# Designing a minibinder for a hemerythrin family protein

Our target is a hemerythrin family protein from Magnetococcales.

Target sequence: MTDILQWDESLALGVAEIDDDHRKLIGLLNELAVNISEHSARDALEQVLANLINYTAWHFRHEERLMQTYRFPGYLAHKREHAALIQEVTAFQNKFMAGEQDMTMDVVNLLKEWVLHHVMQTDRTMAEFLELHM

Starting binder: SLSESEKRSSIERLREQAREARSSSPEADRLLEEAIDALERGDIRRAFDRAARARRLLPRSEISPADYRLLFLILLFSPDPREAFELIRRAQ

Structure prediction before any mutation:
């Protein structure tokens, strides 16, 4: 009954530090889904969502540090996409915390698909560059 | 929370993603554009109707990040999140 996303090699971008971060992100997304399917209390859902958002922000800063260290030409564009994603998921969090947004499995699946697709799609060019210059 | 300025910025980025994500279906592409226009005007029900119809014309493998972002923004922009939730549930 759970929508557990499993890590496999097709998700790997080839930069160990980034792949490790992505594994952790998947784990947090799955934790949110498990909590929804188990009908966890609202306080638990709030904490898991906060953990996911905080880790996503940390992960983006980690990527930005690597991009700066190795002078990735797409740094500014990539950073703008990071800022946009964080702004949008934080707006969702605020609505949920204010009681203006329910957390259901369908909403979690949409968030999961959007966050994961956005991250994996935007990271590929960066990862190819980092492999060549690290 | 999204301000009016932030909403405009999100729409602009969504249009950029949609232009890059041409599909195998010109009708699905047109419906996606119509959905984005409706979302910009605050017409949540129309935005969702167009988005849902576009998704039905495409295999899951061709559903792009723009399609997922559109549904997420429909949720965020909706003044009645329960209605938006029910619409998204039907799309999934």
């Amino acid at each position: 009954m759970t929508d557990i996303l499993q890590w496999d090699e097709s998700l790997a971008l080839g930069v160990a530090e980034i792949d490790d971060d992505h594994r952790k992100l998947i784990g947090l997304l799955n934790e949110l889904a498990v909590n929804i399917s188990e009908h966890s209390a609202r306080d638990a859902l709030e904490q898991v969502l906060a953990n996911l958002i905080n880790y996503t922000a940390w992960h983006f800063r980690h990527e930005e540090r690597l991009m700066q260290t190795y002078r990735f030409p797409g740094y500014l564009a990539h950073k703008r996409e990071h800022a946009a994603l964080i702004q949008e998921v934080t707006a969702f969090q605020n609505k949920f915390m204010a009681g203006e947004q329910d957390m259901t499995m369908d909403v979690v699946n949409l968030l999961k698909e959007w966050v994961l697709h956005h991250v994996m799609q935007t990271d590929r060019t960066m990862a190819e560059f980092l492999e060549l210059h690290m | 929370s999204l301000s009016e300025s932030e909403k405009r910025s999100s729409i602009e980025r969504l249009r950029e993603q949609a232009r890059e994500a041409r599909s195998s279906s010109p009708e699905a592409d047109r419906l996606l554009e119509e959905a984005i226009d409706a979302l910009e005007r605050g017409d949540i029900r129309r935005a969702f109707d167009r988005a849902a119809r576009a998704r039905r014309l495409l295999p899951r493998s061709e559903i792009s990040p723009a399609d997922y972002r559109l549904l997420f923004l429909i949720l965020l922009f909706s003044p009645d999140p329960r209605e938006a939730f029910e619409l998204i549930r039907r799309a999934q």

Every structure here, and every rise or fall in binding, is a computational prediction that no experiment has checked.

## 1. Arg69 to His

We begin in the binder's fourth helix, where Arg69 forms a salt bridge with the target's Glu88 and touches its Trp114. We change it to histidine.

This is expected to enhance affinity, so the design becomes our parent, the basis for further changes. His69 lies against Glu88 and hydrogen-bonds to it. A compact polar partner may suit that carboxylate better than a long, flexible cation.

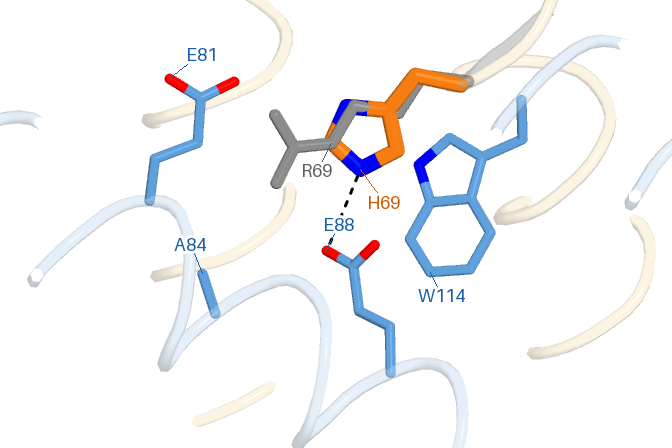
Arg69 to His near Glu88 and Trp114, with the old side chain gray, the new one orange and target residues blue. The close-ups each come from a single predicted structure, whose polar contacts are dashed; a bond that most other predictions lack is treated as absent in the text.

## 2. Leu76 to Glu

Further along that helix, Leu76 rests against the target's Glu88, Ala91 and Phe92, and its backbone hydrogen-bonds to Lys95. Suppose we make it glutamate.

The predicted effect is strongly negative, and we keep the parent. The binder no longer finds a reliable placement. A negative charge is probably costly on this largely nonpolar patch, especially beside Glu88.

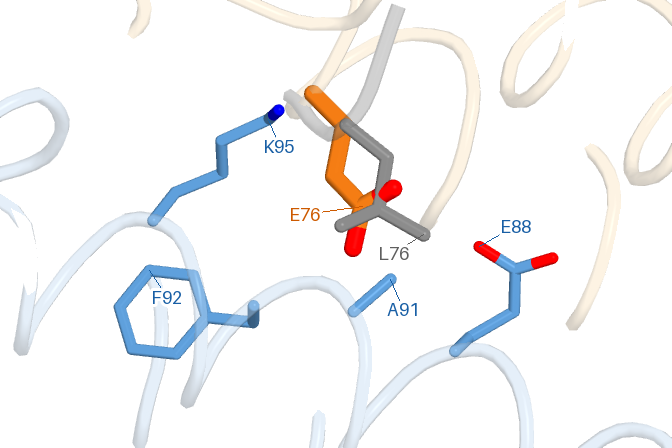
Leu76 to Glu, with the target's Glu88, Ala91, Phe92 and Lys95.

## 3. Tyr68 to Asn

Tyr68, also in helix 4, touches the target's Glu113 and His117 and hydrogen-bonds to the former. Here it becomes asparagine.

The change is expected to reduce affinity, so tyrosine stays. Asn68 reaches only Glu113, and the binder's Arg60 loses its salt bridge to that residue. The short amide likely covers too little of the surface.

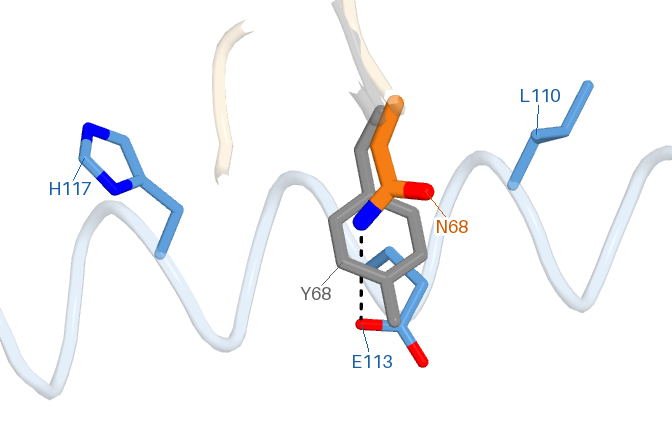
Tyr68 to Asn, facing the target's Leu110, Glu113 and His117.

## 4. Arg13 to Thr

Over in helix 1, we put threonine in place of Arg13, which in the parent touches the target's Ala84 and forms salt bridges with Glu81 and Glu88.

The predicted effect is negative, and arginine remains. Threonine touches Glu81 and Ala84 but makes neither salt bridge, suggesting that this acidic stretch favors a long, positive side chain here.

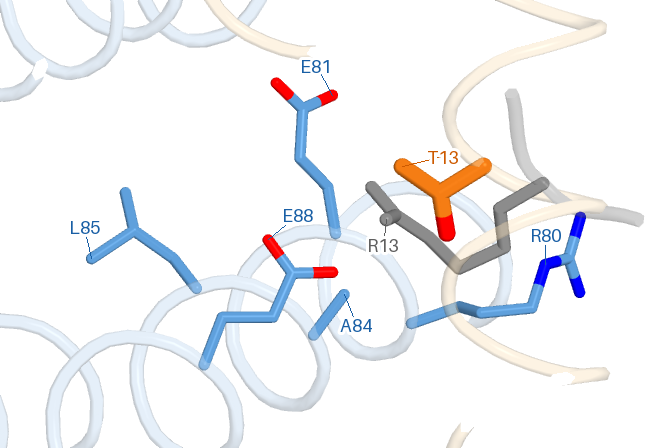
Arg13 to Thr, among the target's Glu81, Ala84 and Glu88.

## 5. Phe85 to Gln

Now to helix 5, where Phe85 meets the target's Gln101, Asp102, Thr104 and Val107, mostly loop residues. We exchange the ring for glutamine.

This design is expected to enhance affinity and becomes the parent. Gln85 hydrogen-bonds to Gln101 and the backbone of Asp102 while still touching Val107. The binder's Gln92 also gains a bond to the backbone of the target's Asp106. An amide can satisfy polar loop groups that a ring merely covers, which may explain the gain.

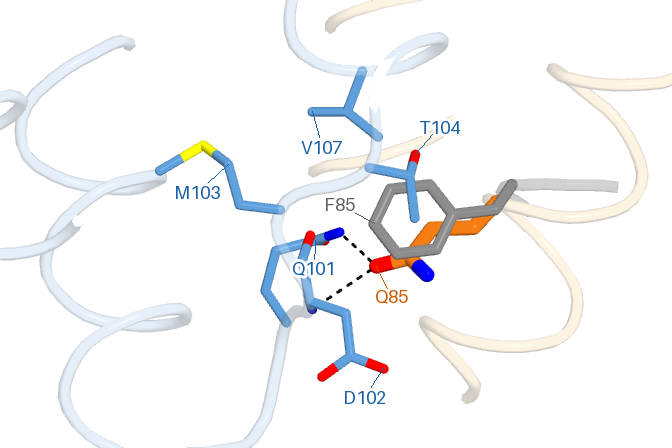
Phe85 to Gln, beside the target's Gln101, Asp102, Thr104 and Val107.

## 6. Leu75 to Asp

Back in helix 4, Leu75 sits against the target's Phe92, Gln101 and Val107. What happens with aspartate?

It is expected to reduce affinity sharply, and we set it aside. Asp75 hydrogen-bonds to Gln101 but gives up Phe92 and Val107, while the binder's Gln85 loses its own bond to Gln101. Trading one hydrogen bond for another apparently cannot repay the lost nonpolar contact.

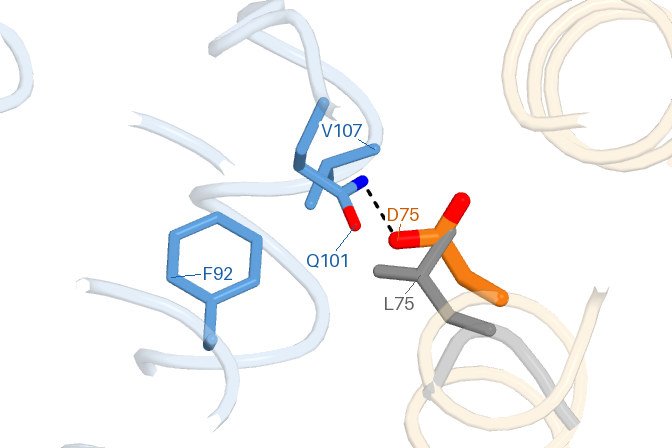
Leu75 to Asp, with the target's Phe92, Gln101 and Val107.

## 7. Gln85 to Asn

The binder's Gln85 bonds to the target's Gln101 and Asp102 backbone and touches Val107. We shorten it by one carbon, to asparagine.

The predicted effect is essentially neutral, so glutamine stays. Asn85 hydrogen-bonds to both Gln101 and Asp102. The amide seems to matter more than its exact reach.

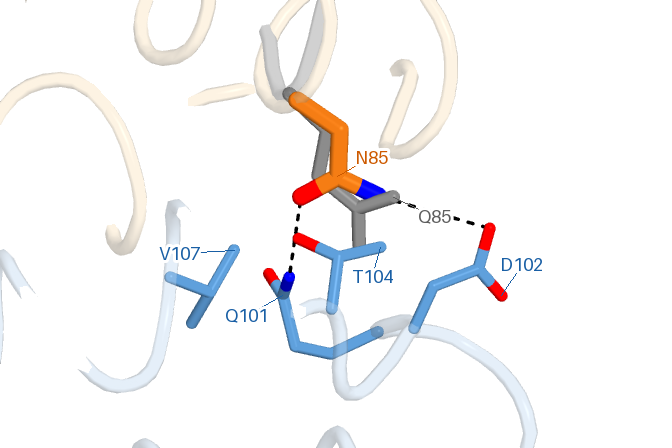
Gln85 to Asn, next to the target's Gln101, Asp102 and Val107.

## 8. Ser5 to Ala, Tyr68 to Phe, His69 to Gln and Leu70 to Phe

These four changes arrive together. Ser5 in helix 1 and Leu70 in helix 4 have no lasting contact with the target. In this parent, Tyr68 touches the target's Leu110, Glu113, Trp114 and His117, while His69 bonds to Glu88 and touches Trp114.

The combined predicted effect is positive, and we carry all four forward. Phe68 keeps tyrosine's partners, Gln69 keeps the bond to Glu88, and Ala5 and Phe70 remain out of contact. The binder's Ile63 now engages the target's His117 and Gln121, and Arg13 bonds to Gln87, while the binder's Leu2 and Glu6 let go. The binder may be seated a little differently, but we cannot credit any single change.

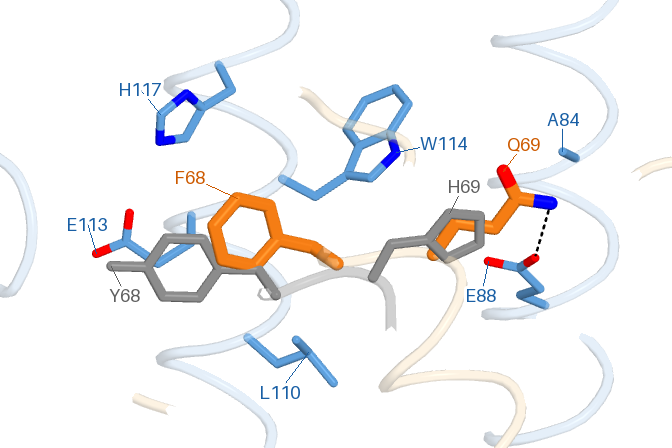
Tyr68 to Phe and His69 to Gln, with the target's Glu88, Leu110, Glu113, Trp114 and His117.

## 9. Phe68 to Ala, Phe72 to Tyr, Leu73 to Met and Arg89 to Gly

In helix 4, Phe68 covers the target's Leu110, Glu113, Trp114 and His117; Phe72 meets Glu88, Val89, Leu110 and Leu111; and Leu73 touches Glu88. In helix 5, Arg89 lies against the target's Asp106. We change all four.

The predicted effect is severely negative, and none is kept. No dependable binding arrangement emerges. Removing a ring, adding a hydroxyl among nonpolar residues or loosening a helix with glycine could each contribute, but this design cannot separate them.

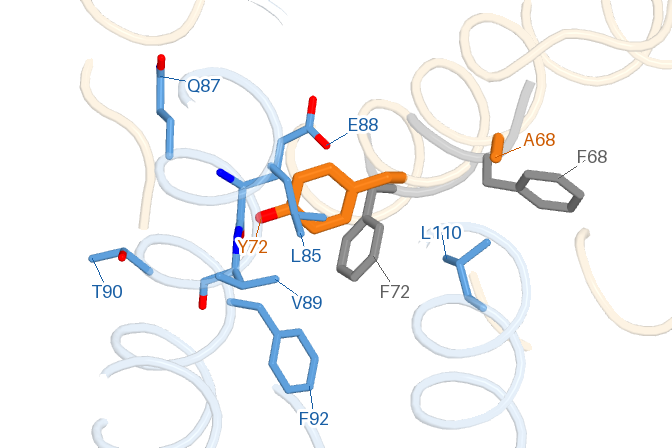
Phe72 to Tyr and Phe68 to Ala, overlaid on the parent's pose near the target's Glu88, Val89, Phe92 and Leu110.

## 10. Pro65 to Met

Pro65, early in helix 4, nestles among the target's Glu81, Trp114, His117 and His118. We try methionine.

This is expected to reduce affinity, and proline stays. Met65 misses His118, and the binder's Phe68 slips off the target's Leu110. Proline's compact, rigid ring may fit this corner better than a flexible chain.

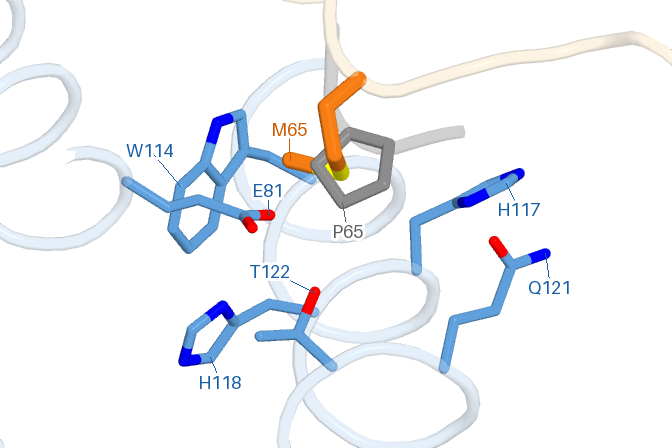
Pro65 to Met, surrounded by the target's Glu81, Trp114, His117 and His118.

## 11. Phe68 to Leu

We return to the binder's Phe68, spread across the target's Leu110, Glu113, Trp114 and His117, and substitute leucine.

The predicted effect is strongly negative, so the parent stands. Leu68 loses Leu110, and the binder's Pro65 loses the target's Trp114. Being hydrophobic is apparently not enough: the site seems to need a broad, flat ring.

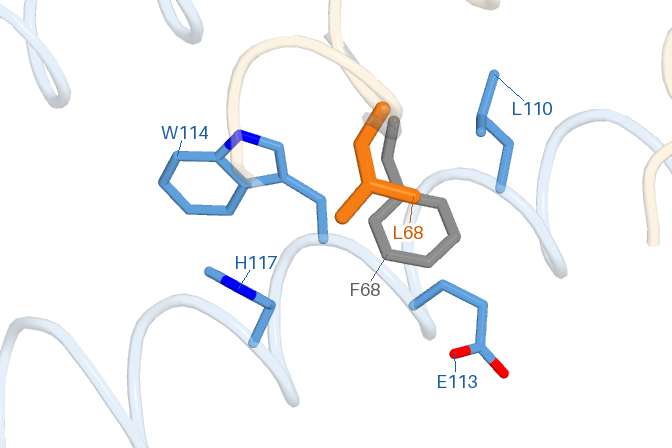
Phe68 to Leu, against the target's Leu110, Glu113, Trp114 and His117.

## 12. Gln92 to Asp

At the binder's C-terminus, Gln92 hydrogen-bonds to the backbone of the target's Asp106 and Leu110 and touches Asn109. It now becomes aspartate.

The change is expected to reduce affinity and is dropped. Asp92 only grazes Glu113. Its side chain is shorter, cannot donate hydrogen bonds and brings negative charge near target acids, any of which could matter.

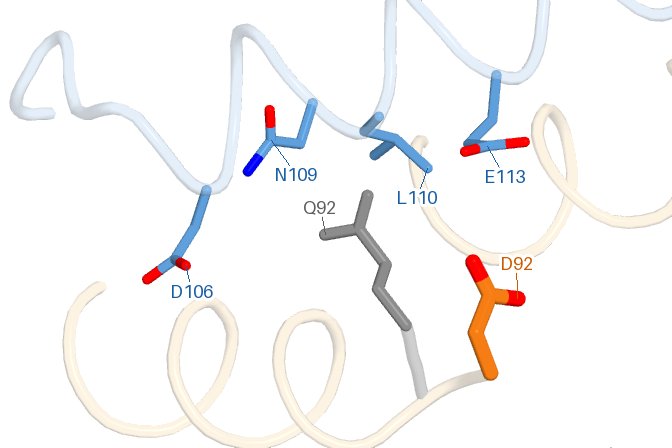
Gln92 to Asp, near the target's Asp106, Asn109, Leu110 and Glu113.

## 13. Phe68 to Asn

Next, asparagine replaces the binder's Phe68, the ring lying over the target's Leu110, Glu113, Trp114 and His117.

It is expected to reduce affinity greatly, and we retain phenylalanine. Asn68 holds Leu110 and Glu113 but loses Trp114 and His117. Leucine and asparagine miss different parts of the patch, which suggests that it takes an aromatic ring to span it.

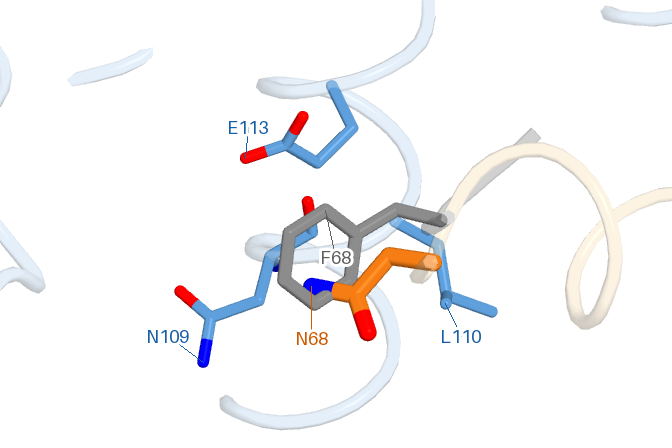
Phe68 to Asn, with the parent overlaid on the new pose beside the target's Leu110 and Glu113.

## 14. Leu76 to Met

The binder's Leu76 contacts the target's Glu88, Ala91 and Phe92. This time we try methionine.

The predicted effect is negative, and leucine stays. Met76 keeps Ala91 and Phe92 but trades Glu88 for Lys95. It costs less than glutamate did, consistent with a nonpolar site that prefers leucine's branched shape.

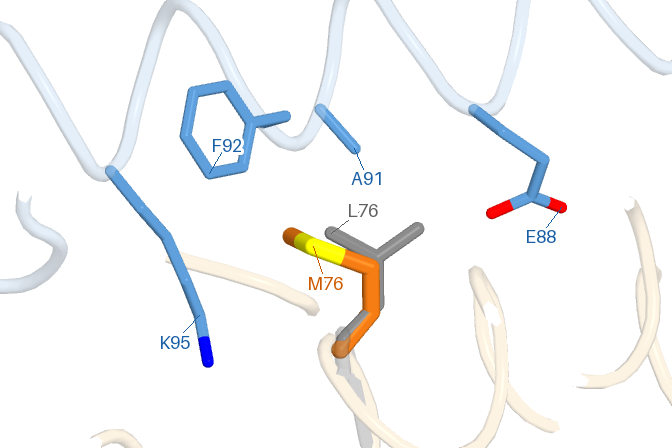
Leu76 to Met, with the target's Glu88, Ala91, Phe92 and Lys95.

## 15. Arg89 to Met

In helix 5, Arg89 leans against the target's Asp106. We swap it for methionine, also long but uncharged.

This is expected to reduce affinity, so we keep arginine. Met89 still touches Asp106, but the binder's Phe68 and Gln92 both lose interactions with the target's Leu110. Positive charge may help near Asp106, although the parent shows no salt bridge there.

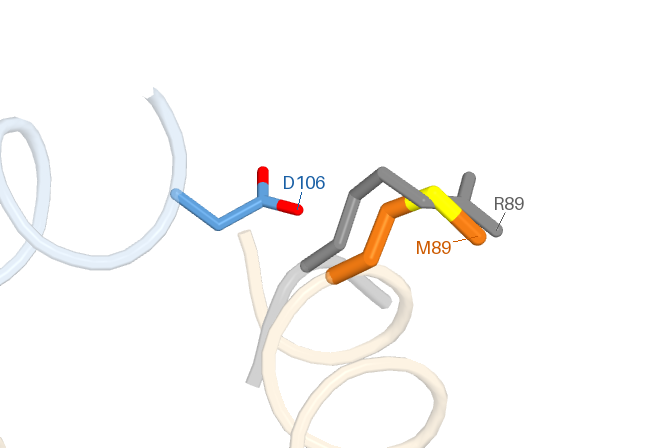
Arg89 to Met, opposite the target's Asp106.

## 16. Leu73 to Ala

Leu73 in helix 4 has just one target partner, Glu88. We trim it to alanine.

The predicted effect is strongly negative, and the parent stands. Ala73 scarcely reaches Glu88. That hardly explains so large a drop; leucine may also support the binder's own fold.

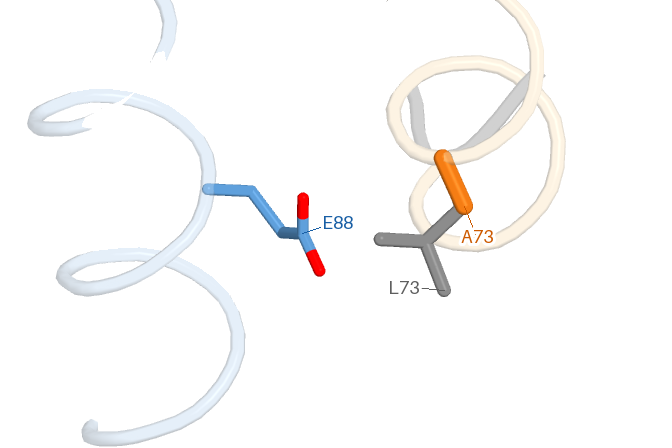
Leu73 to Ala, beside the target's Glu88.

## 17. Ser10 to Ala

Ser10, in helix 1, only brushes the target's Gln87. Changing it to alanine removes its hydroxyl.

The change is expected to reduce affinity substantially, and serine stays. The model can no longer place the binder with confidence, a result that the parent's faint contact does not explain.

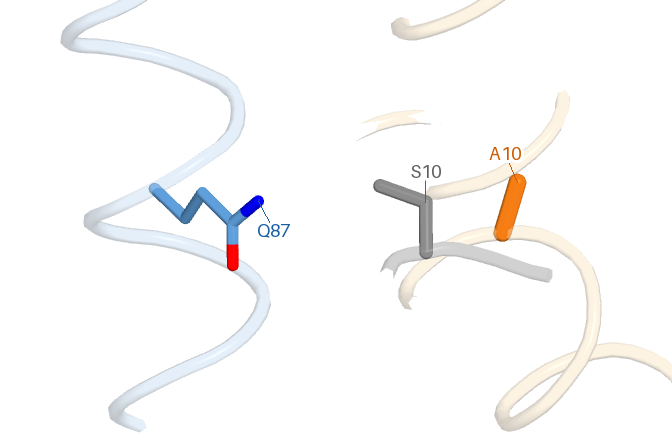
Ser10 to Ala, overlaid on the parent's pose near the target's Gln87.

## What this target wants

Our best is design 8, with a confidently modelled interface and much better predicted binding than the start. Its net changes are Ser5 to Ala, Tyr68 to Phe, Arg69 to Gln, Leu70 to Phe and Phe85 to Gln.

Final binder: SLSEAEKRSSIERLREQAREARSSSPEADRLLEEAIDALERGDIRRAFDRAARARRLLPRSEISPADFQFLFLILLFSPDPREAQELIRRAQ

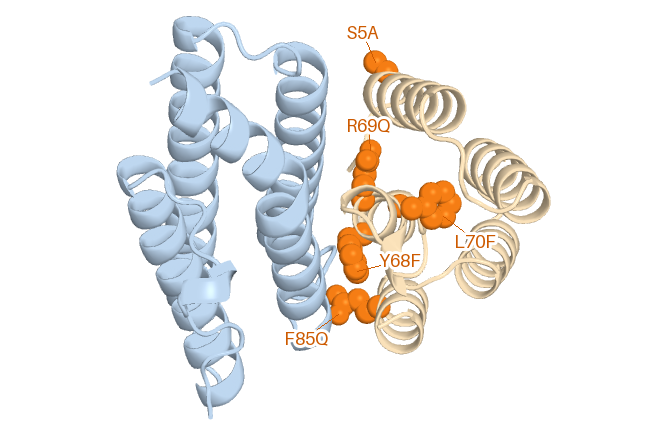
The final complex, with the target pale blue, the binder pale orange and side chains that differ from the start as orange spheres.

The predictions favor a nonpolar core on the binder's helix 4: compact Pro65, an aromatic ring at 68 spanning the target's Leu110 to His117, and leucines at 73, 75 and 76 along the target's Glu88 to Phe92. The binder's Phe72 is central too, though never changed alone.

Around that core, they favor polar partners: histidine or glutamine at binder position 69 for the target's Glu88, an amide at 85 for the Gln101 loop, and Gln92 for the target's backbone. They also favor retaining the binder's Arg13, Arg89 and Ser10.

They argue against acids at binder positions 75, 76 and 92, smaller side chains at 68 and 73, and methionine at 65, 76 or 89. They also warn against assuming that a residue with little target contact is free to change.